# Exploring a nanobody's interface with a bacterial CBS domain-containing protein

Our target is a bacterial CBS domain-containing protein: MKVKDVMLEEIPKLSRNDGLLKAVGLFSSFDLDIIPVVDEDNNYIGVVRKRDLIWPFLSFLEEDTERGISVVMDYPSIYLIDDVMEWDYPSVEGEKDIATAIGMMEAESLEAIPVVEEGRLIGILTNSIILNLFFPETPS

Our starting nanobody, numbered sequentially along its chain, is: QVQLVESGGGLVQPRGSLRLSCAASGFISSILLVSWYRQAPGKEREMVSTILIENGRSNYSDSVKGRFTISRDNAKNTVYLHMNSLKPEDTAVYYCNAVTKSSEPWGQGTQVTVSS

All the structures and binding effects we discuss come from a computer model, and none is measured.

## Round 1: K101P

We evaluate K101P, in the binder's CDR3 loop, and it is predicted to hurt binding badly. The original lysine rests against target F30, while the proline variant cannot be placed reliably on the target. Proline removes that long side chain and constrains the backbone, and either effect could be responsible. We keep the starting design.

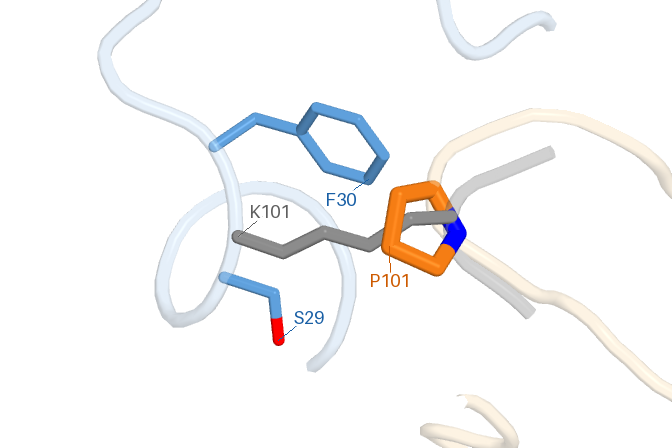
Here is K101P beside target S29 and F30, with the old side chain gray, the new one orange and the target's residues blue. Each close-up shows one of several predicted models, with close polar atoms joined by dashes; some don't hold up in repeat predictions, and the text doesn't count them.

## Round 2: T50M

The T50M variant is expected to bind much more weakly than the starting design. T50, in CDR2, sits against target L21, and with methionine the model finds no convincing complex. Perhaps there is little spare room here, so we keep threonine.

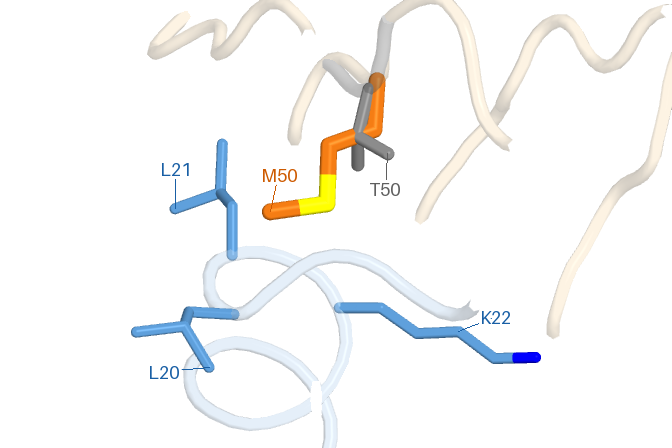
T50M is overlaid on the earlier pose, near target L20, L21 and K22.

## Round 3: N59D/K101M/E104Q

Now take N59D/K101M/E104Q, which outperforms the best design so far in predicted binding. In CDR2, D59 keeps the asparagine's contact with target L21 and adds target S77. In CDR3, M101 takes over the lysine's contact with target F30, a plausible match of an uncharged, greasy chain with an aromatic ring.

Binder position 104 trades its salt bridge with target K22 for a hydrogen bond to the backbone of target K13, while binder N97 gains a hydrogen bond to K22. Notice that a design can lose a salt bridge and still improve. We cannot credit any single change, and we carry all three forward.

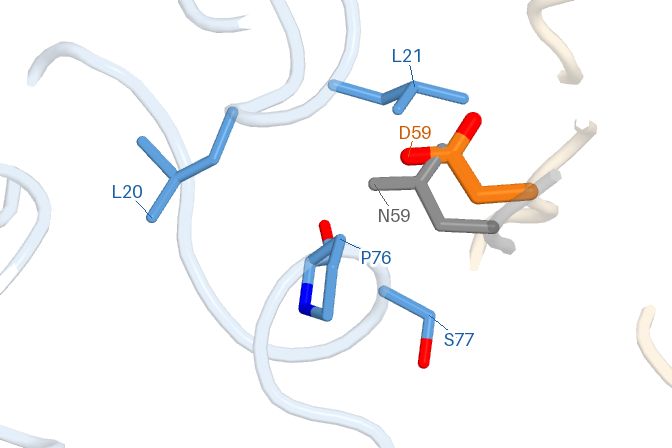
We see N59D with target L20, L21, P76 and S77.

## Round 4: S58N/D59E/N97G

The S58N/D59E/N97G mutant should, by prediction, bind far less tightly than the best design so far. Beforehand, binder S58 grazes target L21, D59 meets target L21 and S77, and N97 hydrogen-bonds to target K22. Afterward, we have no dependable structure. Glycine cannot make a side-chain hydrogen bond, which may matter, but so may the larger residues at 58 and 59. We drop all three.

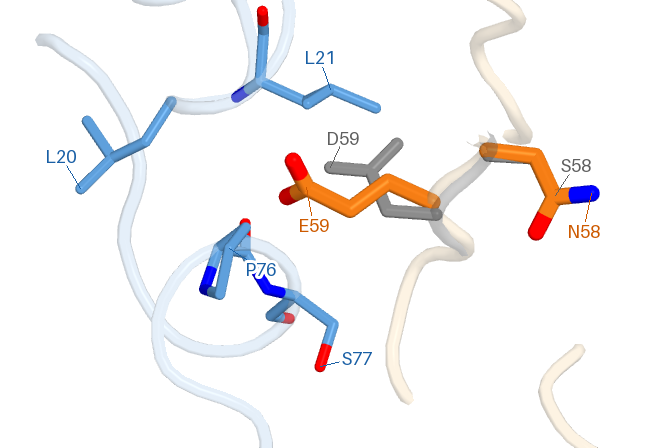
D59E and S58N are laid onto the earlier pose, beside target L20, L21, P76 and S77.

## Round 5: T50I/L52P/R57H

With T50I/L52P/R57H, the binder is expected to bind much less tightly. In CDR2, L52 and R57 both lean on target L21, and T50 lightly brushes target L21 and K22. The variant's placement is too uncertain to give us new contacts. Proline may distort the loop, though we cannot separate that from the other changes, and we keep none.

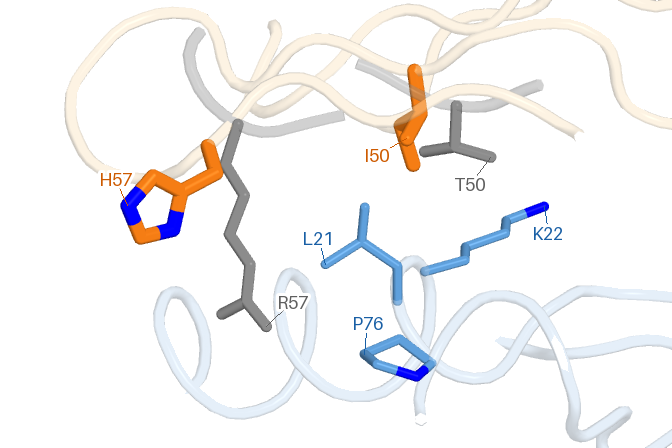
R57H and T50I appear with target L21, K22 and P76.

## Round 6: L52R

We test L52R alone, and it sharply reduces predicted binding. Leucine offers target L21 a hydrophobic partner, whereas arginine leaves the model without a trustworthy arrangement. A long, charged side chain probably suits this nonpolar spot poorly. Leucine stays.

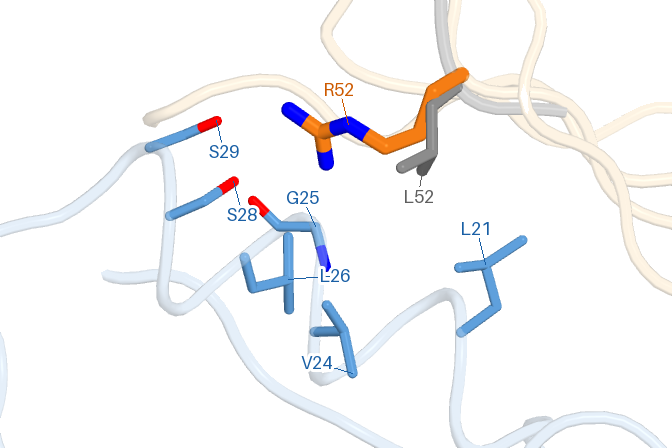
L52R is superimposed on the earlier pose, among target L21, V24, G25, L26, S28 and S29.

## Round 7: I28T/R57K

The I28T/R57K variant is predicted to show stronger binding than the best design so far. Position 28, in CDR1, makes no consistent target contact as either residue, and K57 lies against target L21 just as arginine does. So the changed residues' own contacts don't explain the gain.

Elsewhere, binder T50 now settles against target K22, and binder V99 against target F30, which suggests a small adjustment of the interface. We carry both changes forward.

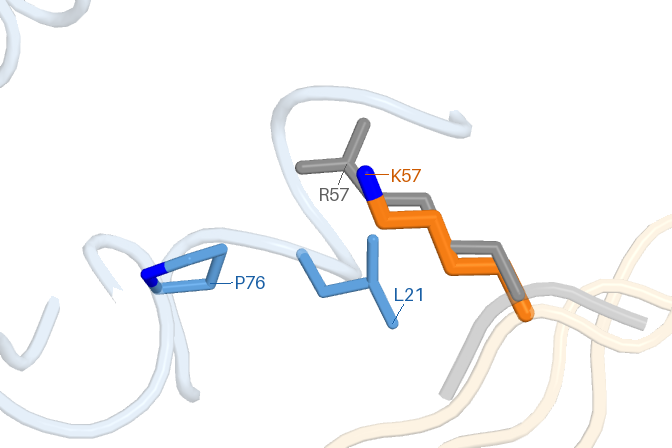
Here is R57K next to target L21 and P76.

## Round 8: D59L

Next comes D59L, whose computed binding falls far below that of the best design so far. Aspartate contacts target L21, so you might think leucine a natural partner, yet no credible complex emerges. This position may need a polar group or a smaller shape, despite its hydrophobic neighbor. We keep aspartate.

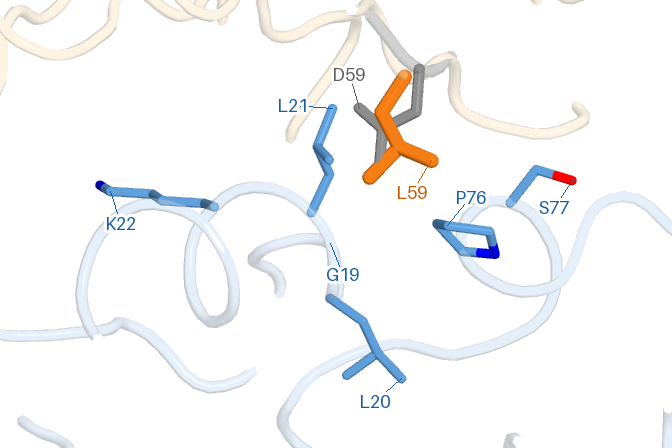
D59L is overlaid on the earlier pose with target G19, L20, L21, K22, P76 and S77.

## Round 9: L33I/D59N

The L33I/D59N mutant is predicted to hold the target less firmly than the best design so far. In CDR1, L33 spans target K22, G25 and L26. Isoleucine keeps G25 and L26 but loses K22, and neighboring binder L32 loses target S29. Meanwhile, N59 retains target L21 and adds S77.

Branching closer to the backbone may spoil the fit of CDR1, although losing the charge at 59 could also contribute. We take neither change.

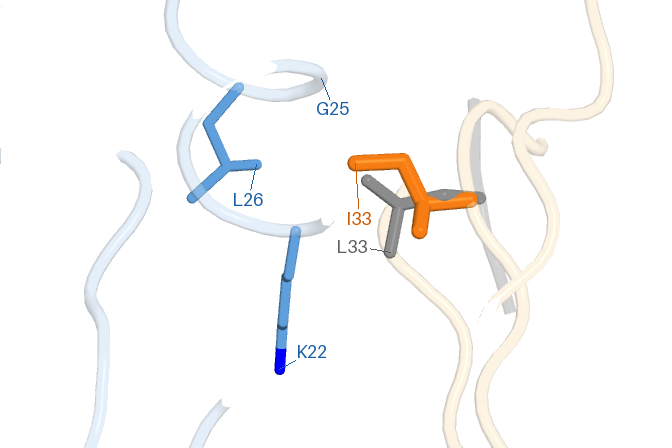
We see L33I against target K22, G25 and L26.

## Round 10: S35N/T100S

With S35N/T100S, the binder is expected to bind far more weakly. S35 in CDR1 only skims target K22, and T100 in CDR3 only skims target F30, yet the variant has no well-defined binding position. Such faint contacts don't explain the loss; crowding at 35 or an altered loop shape might. Both original residues stay.

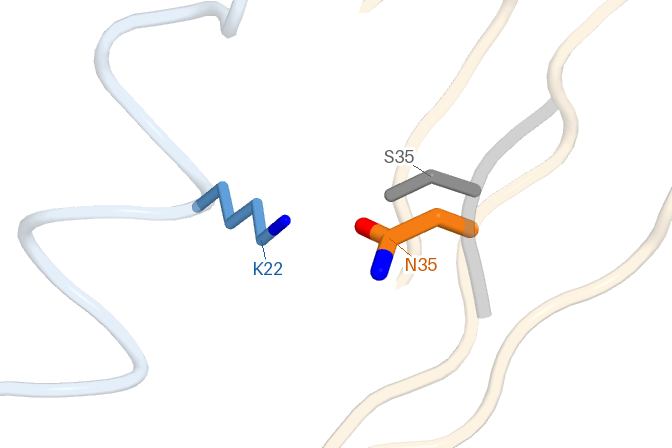
S35N is shown beside target K22.

## Round 11: L52I/D59N

We evaluate L52I/D59N, and modelled binding suffers greatly. Binder L52 reaches target L21 and G25, while isoleucine reaches only L21. Position 59 keeps its contact with target L21, and binder V99 loses target F30.

As in round 9, swapping leucine for isoleucine comes with lost contact, hinting that shape matters beyond hydrophobicity. But both rounds include D59N, so neither isolates the swap. We discard this pair.

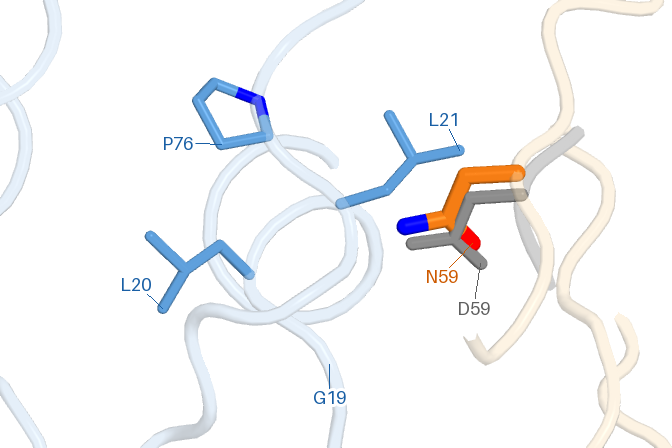
Here is D59N with target G19, L20, L21 and P76.

## Round 12: D59Y

The D59Y variant is expected to show much weaker binding than the best design so far. Aspartate sits against target L21, but with tyrosine the model cannot settle on a complex. Taken with the leucine result, this suggests that larger, more hydrophobic residues fit poorly at 59. Aspartate remains.

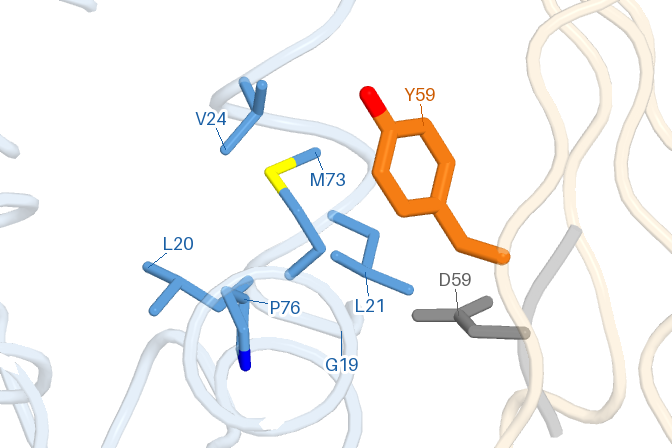
D59Y appears among target G19, L20, L21, V24, M73 and P76.

## Round 13: V99A

Now consider V99A, which beats the best design so far in predicted binding. In CDR3, valine presses against target L26 and F30, whereas alanine only just reaches L26. We get a better result with less contact, so the contacts alone don't explain it. Perhaps the smaller residue lets its neighbors sit more comfortably. This gain belongs to a single change, and we carry it forward.

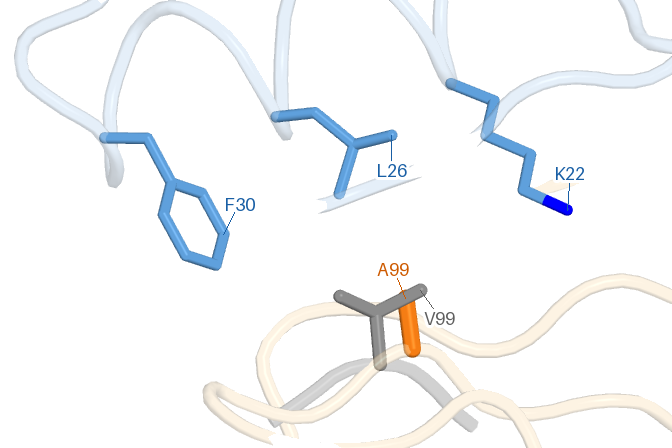
We see V99A with target K22, L26 and F30.

## Round 14: L32F

The L32F mutant should, according to the model, bind less tightly than the best design so far. In CDR1, phenylalanine keeps leucine's contacts with target S29 and F30 and adds L26. Binder T50 also gains target L21, and binder M101 gains target S29.

However, binder L33 loses target L26, and binder L52 loses target G25. The ring may win its contacts by displacing better-fitting ones. We keep leucine.

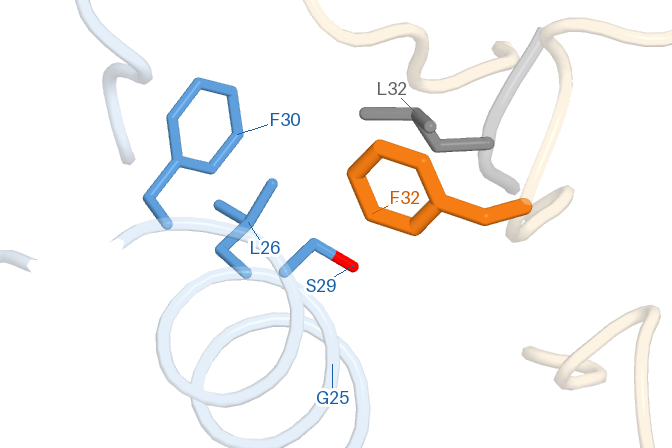
L32F is shown with target G25, L26, S29 and F30.

## Round 15: K57R

With K57R, the binder is expected to bind about as tightly as before. In the best design so far, this lysine only grazes target L21. Arginine makes fuller contact there, with no clear benefit. The position seems to accept either long, positive side chain, and we stay with lysine.

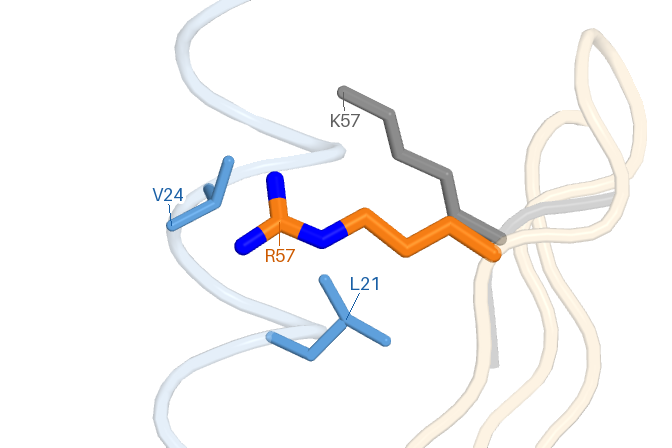
Here is K57R beside target L21 and V24.

## Round 16: T50A/L52V

We test T50A/L52V, and predicted binding drops steeply. Binder T50 lies against target K22, and L52 against target L21 and G25. With both shortened, the model offers no reliable placement. The smaller side chains may fail to reach the helix, though we cannot say which matters more. We keep neither.

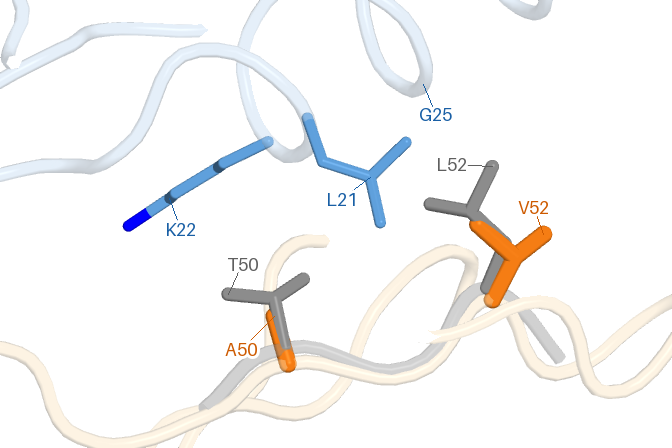
L52V and T50A are laid onto the earlier pose, near target L21, K22 and G25.

## Round 17: L52Y

The L52Y variant is predicted to bind far more weakly than the best design so far. Leucine fits against target L21 and G25, while tyrosine leaves the complex uncertain. Its ring may be too bulky for the shallow space over that glycine. We retain leucine, whose particular size and shape seem to suit this spot.

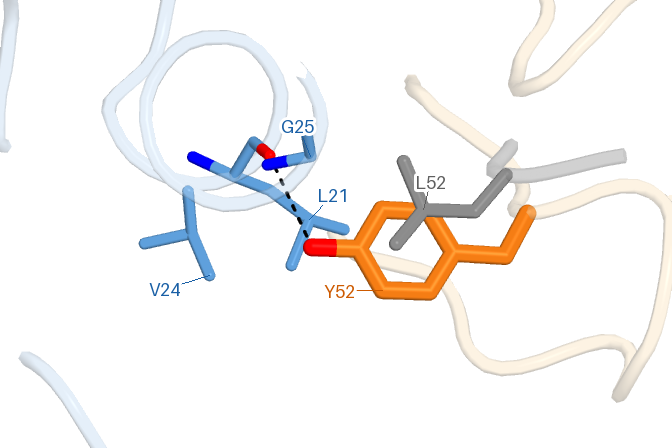
L52Y appears with target L21, V24 and G25.

## Round 18: L32F/D59N/Q104D

Take L32F/D59N/Q104D, which falls far short of the best design so far in computed binding. Beforehand, binder L32 touches target S29 and F30, D59 touches target L21, and Q104 hydrogen-bonds to the backbone of target K13. The variant gives no structure we can trust.

L32F is already unfavorable alone. In addition, aspartate at 104 is shorter than glutamine and lacks its hydrogen-bond donor, which may deepen the loss. We drop all three.

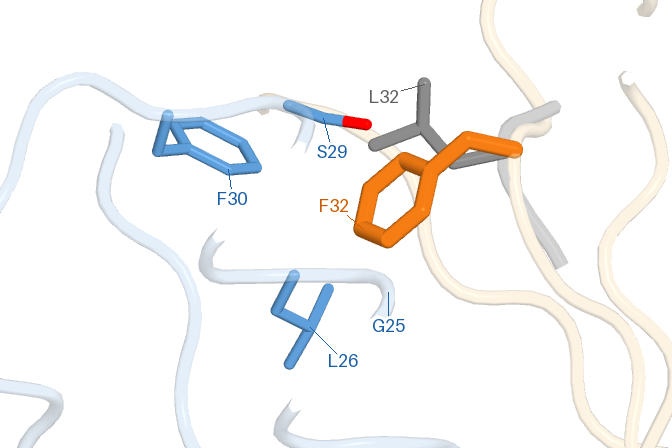
L32F is superimposed on the earlier pose, beside target G25, L26, S29 and F30.

## What this target wants

Our best design carries I28T/R57K/N59D/V99A/K101M/E104Q. It has a confidently modelled interface and is predicted to bind far better than the starting nanobody.

Its sequence is: QVQLVESGGGLVQPRGSLRLSCAASGFTSSILLVSWYRQAPGKEREMVSTILIENGKSDYSDSVKGRFTISRDNAKNTVYLHMNSLKPEDTAVYYCNAATMSSQPWGQGTQVTVSS

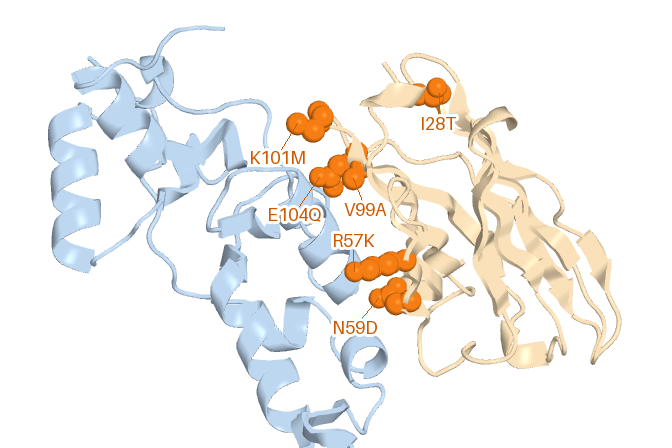
The whole final complex shows the target in pale blue, the binder in pale orange and the side chains that differ from the start as orange spheres.

The predictions favor closely fitted, nonaromatic side chains along the target's helix from L21 to S29 and on the adjoining F30. Binder L52 covers target L21 and G25, binder L33 covers target K22, G25 and L26, and binder L32 covers target S29 and F30. Compact T50 on the binder meets target K22, and flexible M101 meets target F30.

Around that patch, the favored design supplies polar partners. Binder N97 and framework Y37 hydrogen-bond to target K22, Y37 also bonds to target D18, and Q104 reaches the backbone of target K13. In the framework, the backbone of R45 bonds to target N17, while D62 bonds to target S77 and rests on I78. No round tests these bonds individually.

The predictions also favor aspartate at binder position 59 and a small alanine at 99, and they accept lysine or arginine at 57. They disfavor proline at 101, methionine at 50, phenylalanine at 32, larger hydrophobic residues at 59, and every tested design that replaces L52. Above all, they seem to favor fit over added bulk, since extra contact at 32 comes with a worse design and less contact at 99 with a better one.